# A helical minibinder against a MarR family regulator

A histidine sits among leucine, isoleucine and phenylalanine side chains on this target, offering a hydrogen bond in otherwise greasy surroundings. The protein is a MarR family transcriptional regulator from Lactobacillaceae, and the binder is a three-helix miniprotein of 71 residues.

Target sequence: MNDKQYQEIASLLERLSRNNAMSIYGDWIKNSFSKELIASISVLTHNDLKILDSLFKQDLSISDVVSRTGLSQGGVSRRVNMMSEKGIIHKYQNDKNKKTVFLKLNPIGQELFDFHRKLHDHIKEIFFQKTQRFNEEQIRVVISFLEAILT

Starting binder sequence: MTLQEIKEAYEEAASLFRQGHNKESYKINAKVVEALIEQEEDYEGNEEFDKVRDEAYVLAVQIYYFYVHLQ

Computed backbone of the complex, before any changes:
Amino acid sequence: MNDKQYQEIASLLERLSRNNAMSIYGDWIKNSFSKELIASISVLTHNDLKILDSLFKQDLSISDVVSRTGLSQGGVSRRVNMMSEKGIIHKYQNDKNKKTVFLKLNPIGQELFDFHRKLHDHIKEIFFQKTQRFNEEQIRVVISFLEAILT
Amino acid sequence: MTLQEIKEAYEEAASLFRQGHNKESYKINAKVVEALIEQEEDYEGNEEFDKVRDEAYVLAVQIYYFYVHLQ
């Protein structure tokens, strides 16, 4: 590898590390997501996703969410209140345990998981389309090269 | 926010995202998205509004994917 090739590779690696390396096409996004979903993702944090993941297919108390996520109780309570106000989750008490507040995903919270799957599938499809001209041996060389510079 | 203010805030958020300033971009674009949703009926059929709305929604998904989801 000569100095020019090194500089070309280094520039490409820097561009890949920036957020614009993997484009998401506007027409697909516009046609695939509701404005309610867009509003929801615009106010969520990574810790919010941990909380929502714990509620997938099950209702939990705040204490249960704290235990499963490892987040602080004060942090969980604040984010739960925000997500409830935005309609992403709701609080309820069941007839059996009137002192315990439970958390349940609203339909928009359920749609968030479908959104993640569709987004991942779309990005992967674009990646395969852009790289389809490379054969298996060429891909193995790329992987080996990247592994060598990370170690 | 006026439509002009929305456009300027979107451009600022997009520039910050290209620079890798994801937290700042996220905060600004969230306000842009909120304003666009609130004013959509006032601008029904307006091509200028529709263009910035679609671009801001794309940016919202991009920021969310790289800043919120992948982190």

All the structures here are computer models, and every effect on binding is predicted from them rather than measured.

That histidine is the target's His116, and it hydrogen bonds to Tyr64 on the binder's third helix, which supplies most of the interface. The binder's second helix runs along the target from Lys35 to Leu44. Each mutant is made from the parent sequence, meaning the best design so far, and its replacements are carried forward only if predicted binding improves.

## The third helix and its neighbours

The first mutant changes binder arginine 53 to glutamate and glutamine 62 to methionine. Arg53 sits near the like charge of target Lys30, and Gln62 rests against target Ile24. It seems from the prediction that this mutant binds less strongly than the parent sequence.

Glu53 forms a salt bridge with target Lys35, and Met62 lies against target Ala21, Tyr25 and Ile29. Both look reasonable, but binder Asn22 loses its hydrogen bond to target Asn19. That loss may contribute, and neither replacement can be blamed separately.

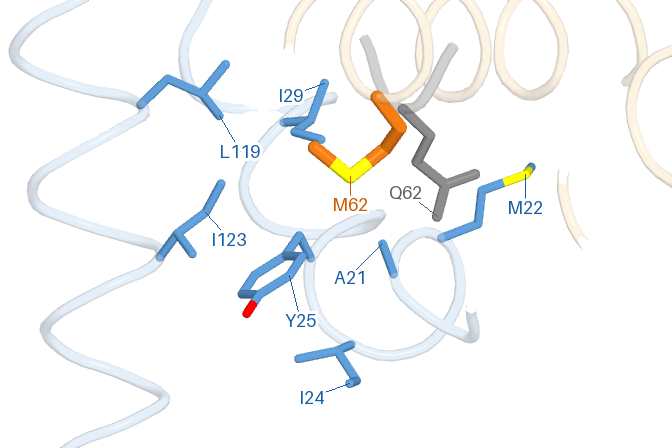
Glutamine 62 to methionine, with the old side chain gray, the new one orange, and target residues including Ala21, Ile24, Tyr25 and Ile29 blue. Throughout, dashed lines are the polar contacts of just the one model drawn; a bond that most other predictions lack is treated as absent in the text.

Next, binder tyrosine 64 goes to isoleucine and glutamine 71 to asparagine. Besides bonding to His116, Tyr64 nestles among target Ile41, Leu49 and Phe115, while the terminal Gln71 touches target His46. The mutant shows far poorer predicted binding, and the model cannot place it reliably. Losing both ring and hydroxyl at position 64 is a plausible cause, though the pairing leaves that unproven.

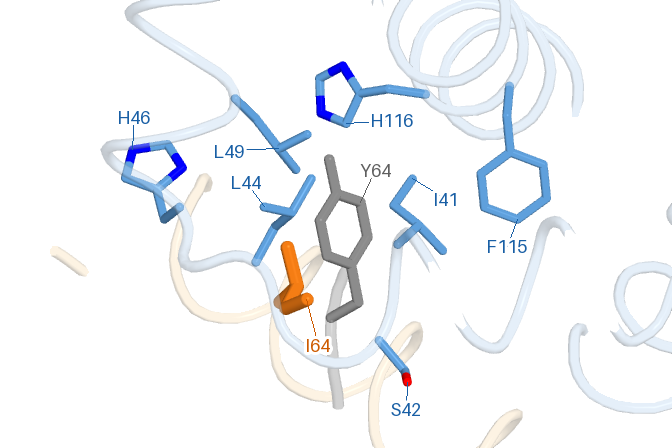
Tyrosine 64 to isoleucine, near target Ile41, Leu49, Phe115 and His116.

Binder histidine 69 to serine shortens a side chain that leans on target His116 and His120. Given this replacement, the model would expect essentially unaltered binding. Ser69 hydrogen bonds to His120, and binder Tyr64 shifts its packing from target His116 to Leu119. The trade looks even, and the parent sequence stays.

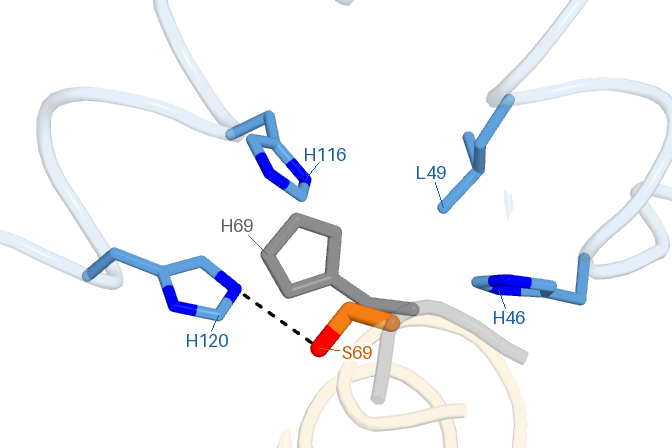
Histidine 69 to serine, with target His46, Leu49, His116 and His120.

Binder alanine 30 to threonine comes with tyrosine 65 to histidine. Ala30 touches target Ser42, and Tyr65 spreads across target Leu119, His120 and Ile123. In the model, this mutant seems to bind less strongly than the parent sequence.

Thr30 gains a hydrogen bond to the Ser42 backbone, but His65 keeps only Leu119, and binder Tyr26 loses its bond to the backbone of target Ile41. The smaller, more polar ring may cover the target helix less well, although the threonine could share the blame.

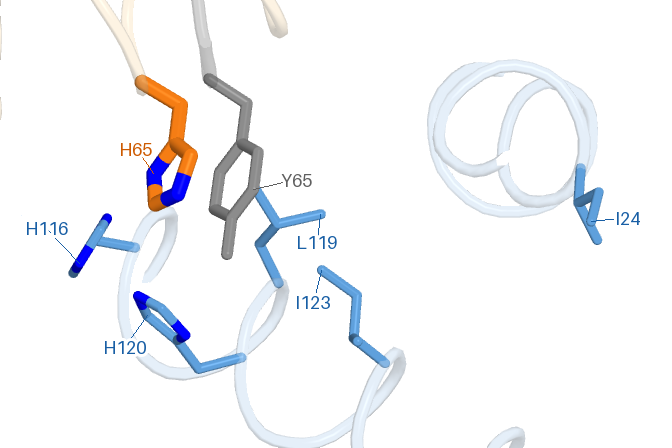
Tyrosine 65 to histidine, facing target Leu119, His120 and Ile123.

Binder glutamate 44 to proline alters a loop residue with no lasting hold on the target. The mutant shows practically unchanged predicted binding. Pro44 also stays clear of the target, and although binder Tyr65 slips off target His120, any stiffening of the loop appears to matter little.

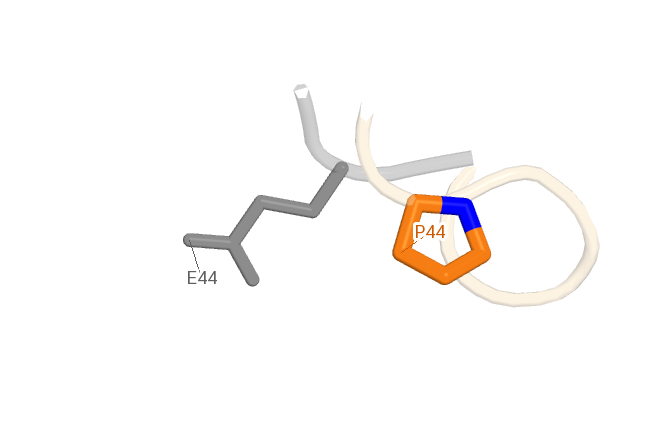
Glutamate 44 to proline, with no target residue near enough to draw.

Binder serine 25 to alanine removes a hydroxyl from the second helix, again without a regular partner on the target. Given this replacement, the model would expect much the same binding. Alanine generally suits a helix, but here it adds no contact.

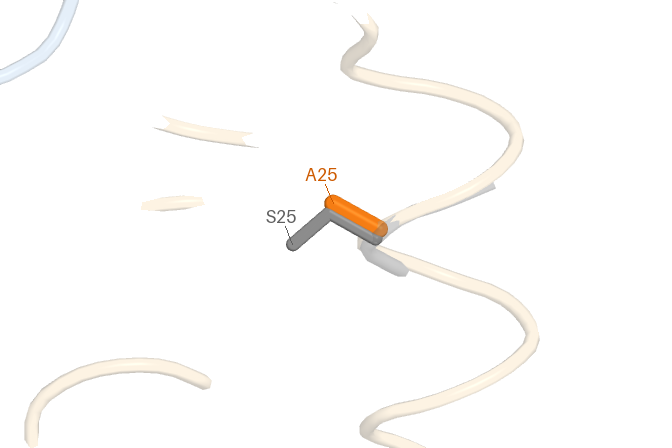
Serine 25 to alanine, with no target residue in range.

## The binder's C-terminal end

Binder valine 68 to alanine trims a side chain that fits against target Leu44, Thr45 and Leu49, at a residue that also makes a backbone hydrogen bond with target His46. The mutant seems, by prediction, to bind less strongly than the parent sequence. No dependable bound arrangement emerges, but the valine's methyl groups probably help seat this end of the helix.

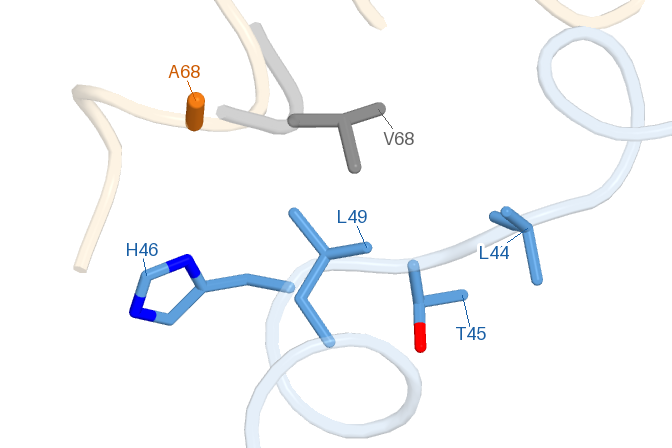
Valine 68 to alanine, laid onto the parent's pose beside target Leu44, Thr45, His46 and Leu49.

Binder valine 33 to leucine is paired with tyrosine 65 to phenylalanine. Val33 meets target Ile38, while Tyr65 covers target Leu119, His120 and Ile123. This mutant shows much poorer computed binding, and its position on the target is uncertain. Leucine may crowd Ile38, or the tyrosine hydroxyl may matter; there are no reliable contacts to decide between them.

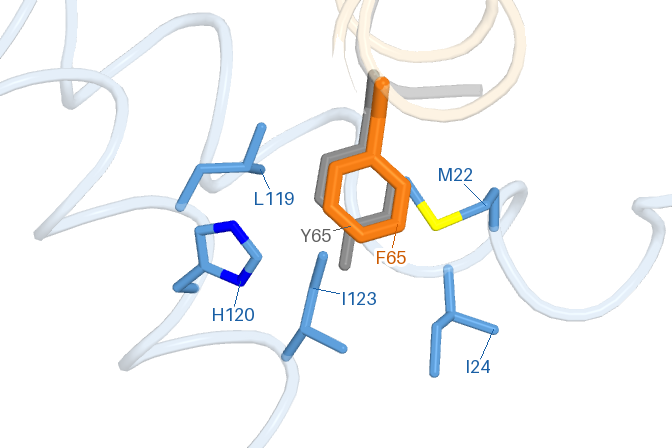
Tyrosine 65 to phenylalanine, with target Met22, Ile24, Leu119, His120 and Ile123.

Binder histidine 69 to serine returns, now with glutamine 71 to proline. His69 lies against target His116 and His120, and Gln71 against target His46. Given both replacements, the model would expect improved binding, and this mutant becomes the parent sequence.

Ser69 again hydrogen bonds to His120, while Pro71 only grazes His46. Since the serine alone is neutral, the gain seems to need the proline, by itself or in combination. A more rigid terminus is one possibility, but the contacts do not explain the result.

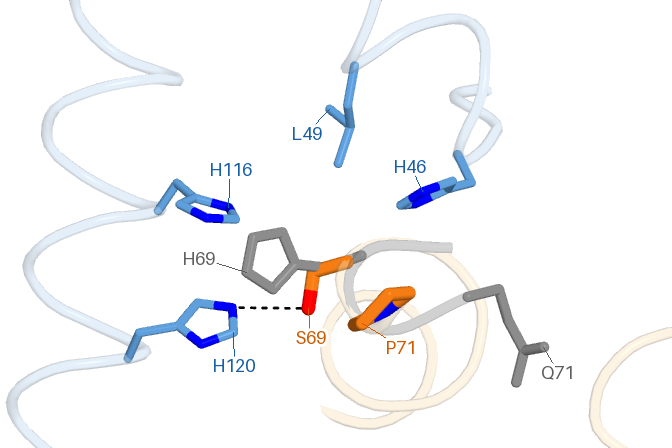
Histidine 69 to serine and glutamine 71 to proline, near target His46, Leu49, His116 and His120.

## The central face and the target's exposed backbone

Binder glutamine 62 to isoleucine replaces an amide that, in this parent sequence, hydrogen bonds to the backbone of target Met22. It seems from the model that the mutant binds more strongly, so Ile62 is carried forward.

The isoleucine settles against target Ala21, Tyr25 and Ile29, and binder Val58 picks up Met22. Burying this nonpolar patch probably repays the lost hydrogen bond. Methionine reaches the same patch in the first mutant, so contact alone is no guarantee. Isoleucine's more rigid shape may help, but that earlier mutant also carries Glu53 and has a different parent.

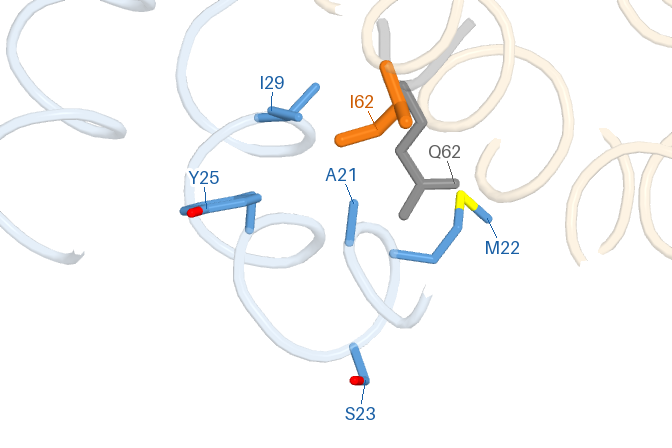
Glutamine 62 to isoleucine, among target Ala21, Met22, Tyr25 and Ile29.

Binder tyrosine 65 to glutamate exchanges a residue that now touches target His116, Leu119, His120 and Ile123 and hydrogen bonds to His120. The mutant shows far poorer predicted binding.

Glu65 hydrogen bonds to both histidines but no longer reaches Ile123, and binder Tyr64 loses its hold on His116. A charge beside Leu119 is probably a poor substitute for a broad ring, and it may compete with Tyr64 for the histidine. This mutant isolates the importance of Tyr65, which the histidine and phenylalanine mutants only suggest.

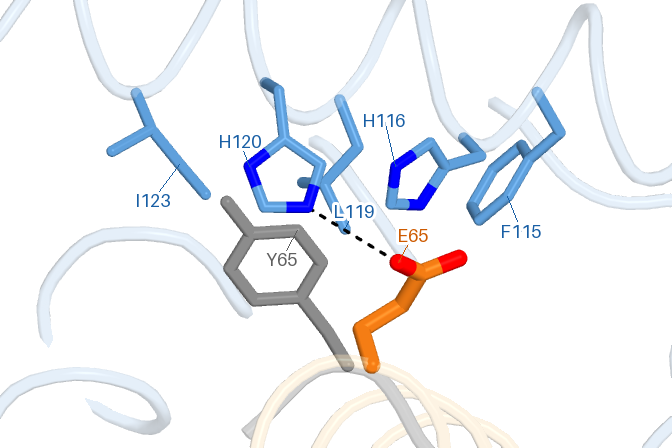
Tyrosine 65 to glutamate, opposite target His116, Leu119, His120 and Ile123.

On the binder's second helix, tyrosine 26 goes to glutamine. Tyr26 rests on target Ser42 and hydrogen bonds to the backbone of target Ile41 and Leu44. Given this replacement, the model would expect improved binding, and Gln26 joins the parent sequence.

The glutamine still rests on Ser42 and now bonds to the backbone of Ser42 and Leu44, while binder Tyr64 regains target Phe115. A flexible amide, with separate donor and acceptor groups, may match this exposed main chain more comfortably than a bulky phenol does.

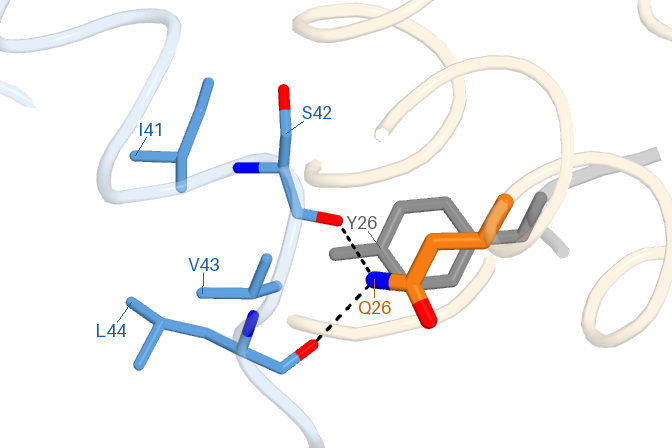
Tyrosine 26 to glutamine, alongside target Ile41, Ser42, Val43 and Leu44.

Binder valine 58 to isoleucine adds a carbon where the valine touches target Met22, Gly26, Ile29 and Lys30. The modelled mutant seems to bind about as strongly as the parent sequence and is not kept. Ile58 retains only Gly26 and Ile29, while elsewhere binder Arg18 meets the target's own Arg18. The extra carbon apparently finds nothing useful to fill.

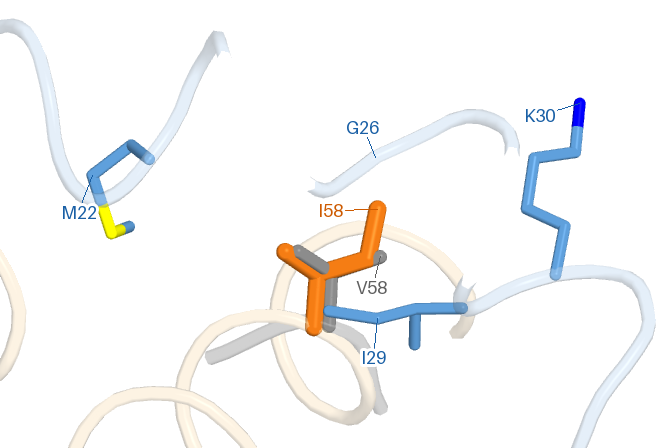
Valine 58 to isoleucine, with target Met22, Gly26, Ile29 and Lys30.

Binder valine 61 to tryptophan is combined with tyrosine 64 to tryptophan. Val61 sits among target Ile29, Ile41, Phe115 and Leu119, and Tyr64 shares much of that surface while bonding to target His116. The mutant shows poorer predicted binding.

Trp61 reaches further, to target Phe33, Leu37 and Leu112, but Trp64 touches His116 without a hydrogen bond, and binder Gln26 loses its bond to target Leu44. The two large rings may disturb the surrounding fit, though their effects cannot be separated.

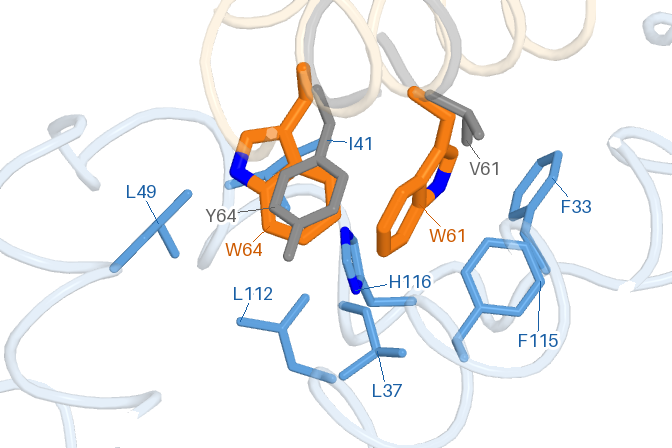
Valine 61 and tyrosine 64 to tryptophan, among target Phe33, Leu37, Ile41, Leu112, Phe115 and His116.

## The two ends of the third helix

Binder valine 68 to isoleucine enlarges the side chain held by target Leu44, Thr45 and Leu49. Given this replacement, the model would expect diminished binding. Ile68 keeps Thr45, Leu49 and the backbone bond with target His46 but loses Leu44, and binder Val61 and Tyr64 lose target Leu119 and Phe115, respectively. With alanine also disfavoured, the site appears to be sized for valine.

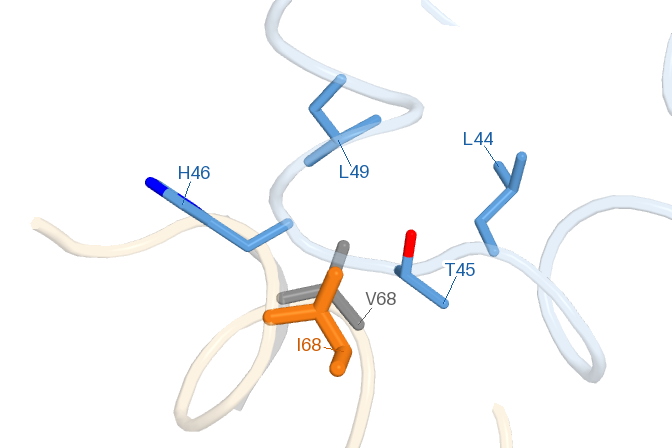
Valine 68 to isoleucine, beside target Leu44, Thr45, His46 and Leu49.

Binder glutamate 47 to proline falls at the start of the third helix, out of steady reach of the target. The mutant shows essentially unchanged computed binding. Pro47 makes no lasting contact either, and is probably tolerated because a helix's first turn does not need the backbone NH that proline lacks.

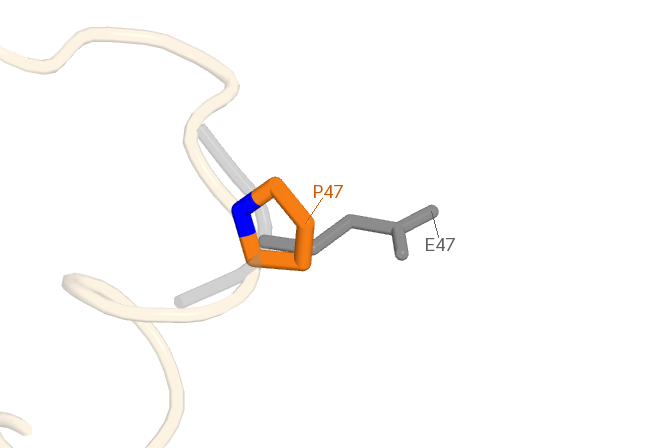
Glutamate 47 to proline, with no target residue close enough to show.

Binder aspartate 50 to asparagine accompanies a repeat of valine 58 to isoleucine. Asp50 has no regular target partner, and Val58 touches target Met22, Gly26, Ile29 and Lys30. It seems from the prediction that this mutant binds about as strongly as the parent sequence, which is retained. Asn50 stays off the interface and Ile58 keeps all but Lys30, again suggesting that extra bulk here is tolerated without benefit.

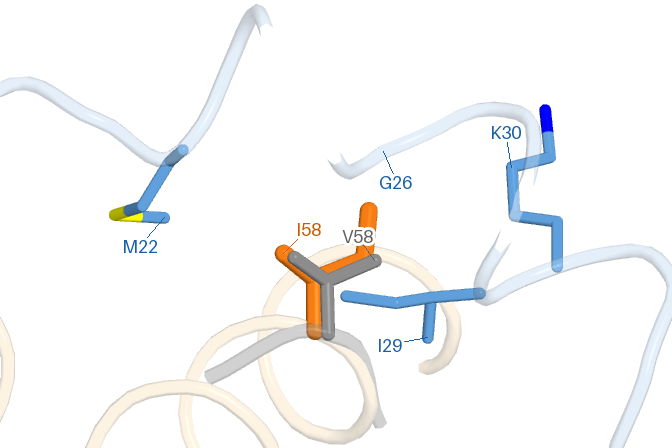
Valine 58 to isoleucine in the double mutant, near target Met22, Gly26, Ile29 and Lys30.

## The interface as a whole

The best design carries tyrosine 26 to glutamine, glutamine 62 to isoleucine, histidine 69 to serine and glutamine 71 to proline. Its predicted binding is far better than that of the starting design, and its interface is modelled with confidence.

Final binder sequence: MTLQEIKEAYEEAASLFRQGHNKESQKINAKVVEALIEQEEDYEGNEEFDKVRDEAYVLAVIIYYFYVSLP

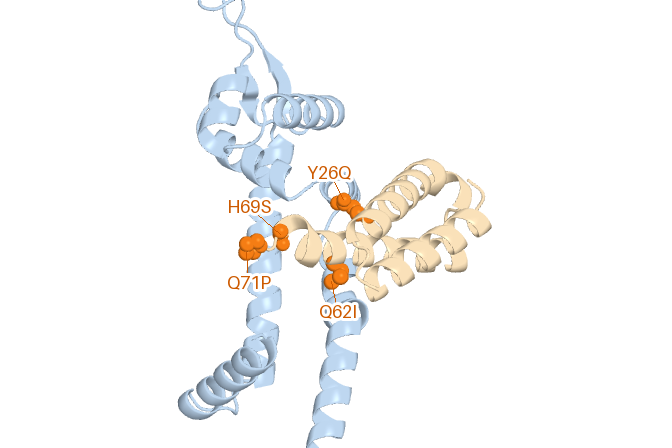
The final complex, with the target pale blue, the binder pale orange and the side chains that differ from the start as orange spheres.

The predictions favour a binder whose third helix presents a closely fitted, largely nonpolar face. Branched aliphatic side chains at binder positions 58, 61 and 62 surround target Ile29, with valine or isoleucine acceptable at 58 and isoleucine preferred to glutamine at 62. Binder Tyr64 combines hydrophobic packing with a hydrogen bond to target His116, Tyr65 covers target Leu119, His120 and Ile123, and Val68 fits beside target Leu44 and Leu49. At the edges, the predictions favour glutamine at binder position 26 to pair with the target's backbone, and Ser69 together with Pro71 at the terminus.

They argue against glutamate at binder position 65 and against shrinking or enlarging Val68. Paired replacements also suggest caution about other changes to either tyrosine, including tryptophans at 61 and 64 together. The replacements tried away from the interface, at binder positions 25, 44, 47 and 50, offer no predicted gain.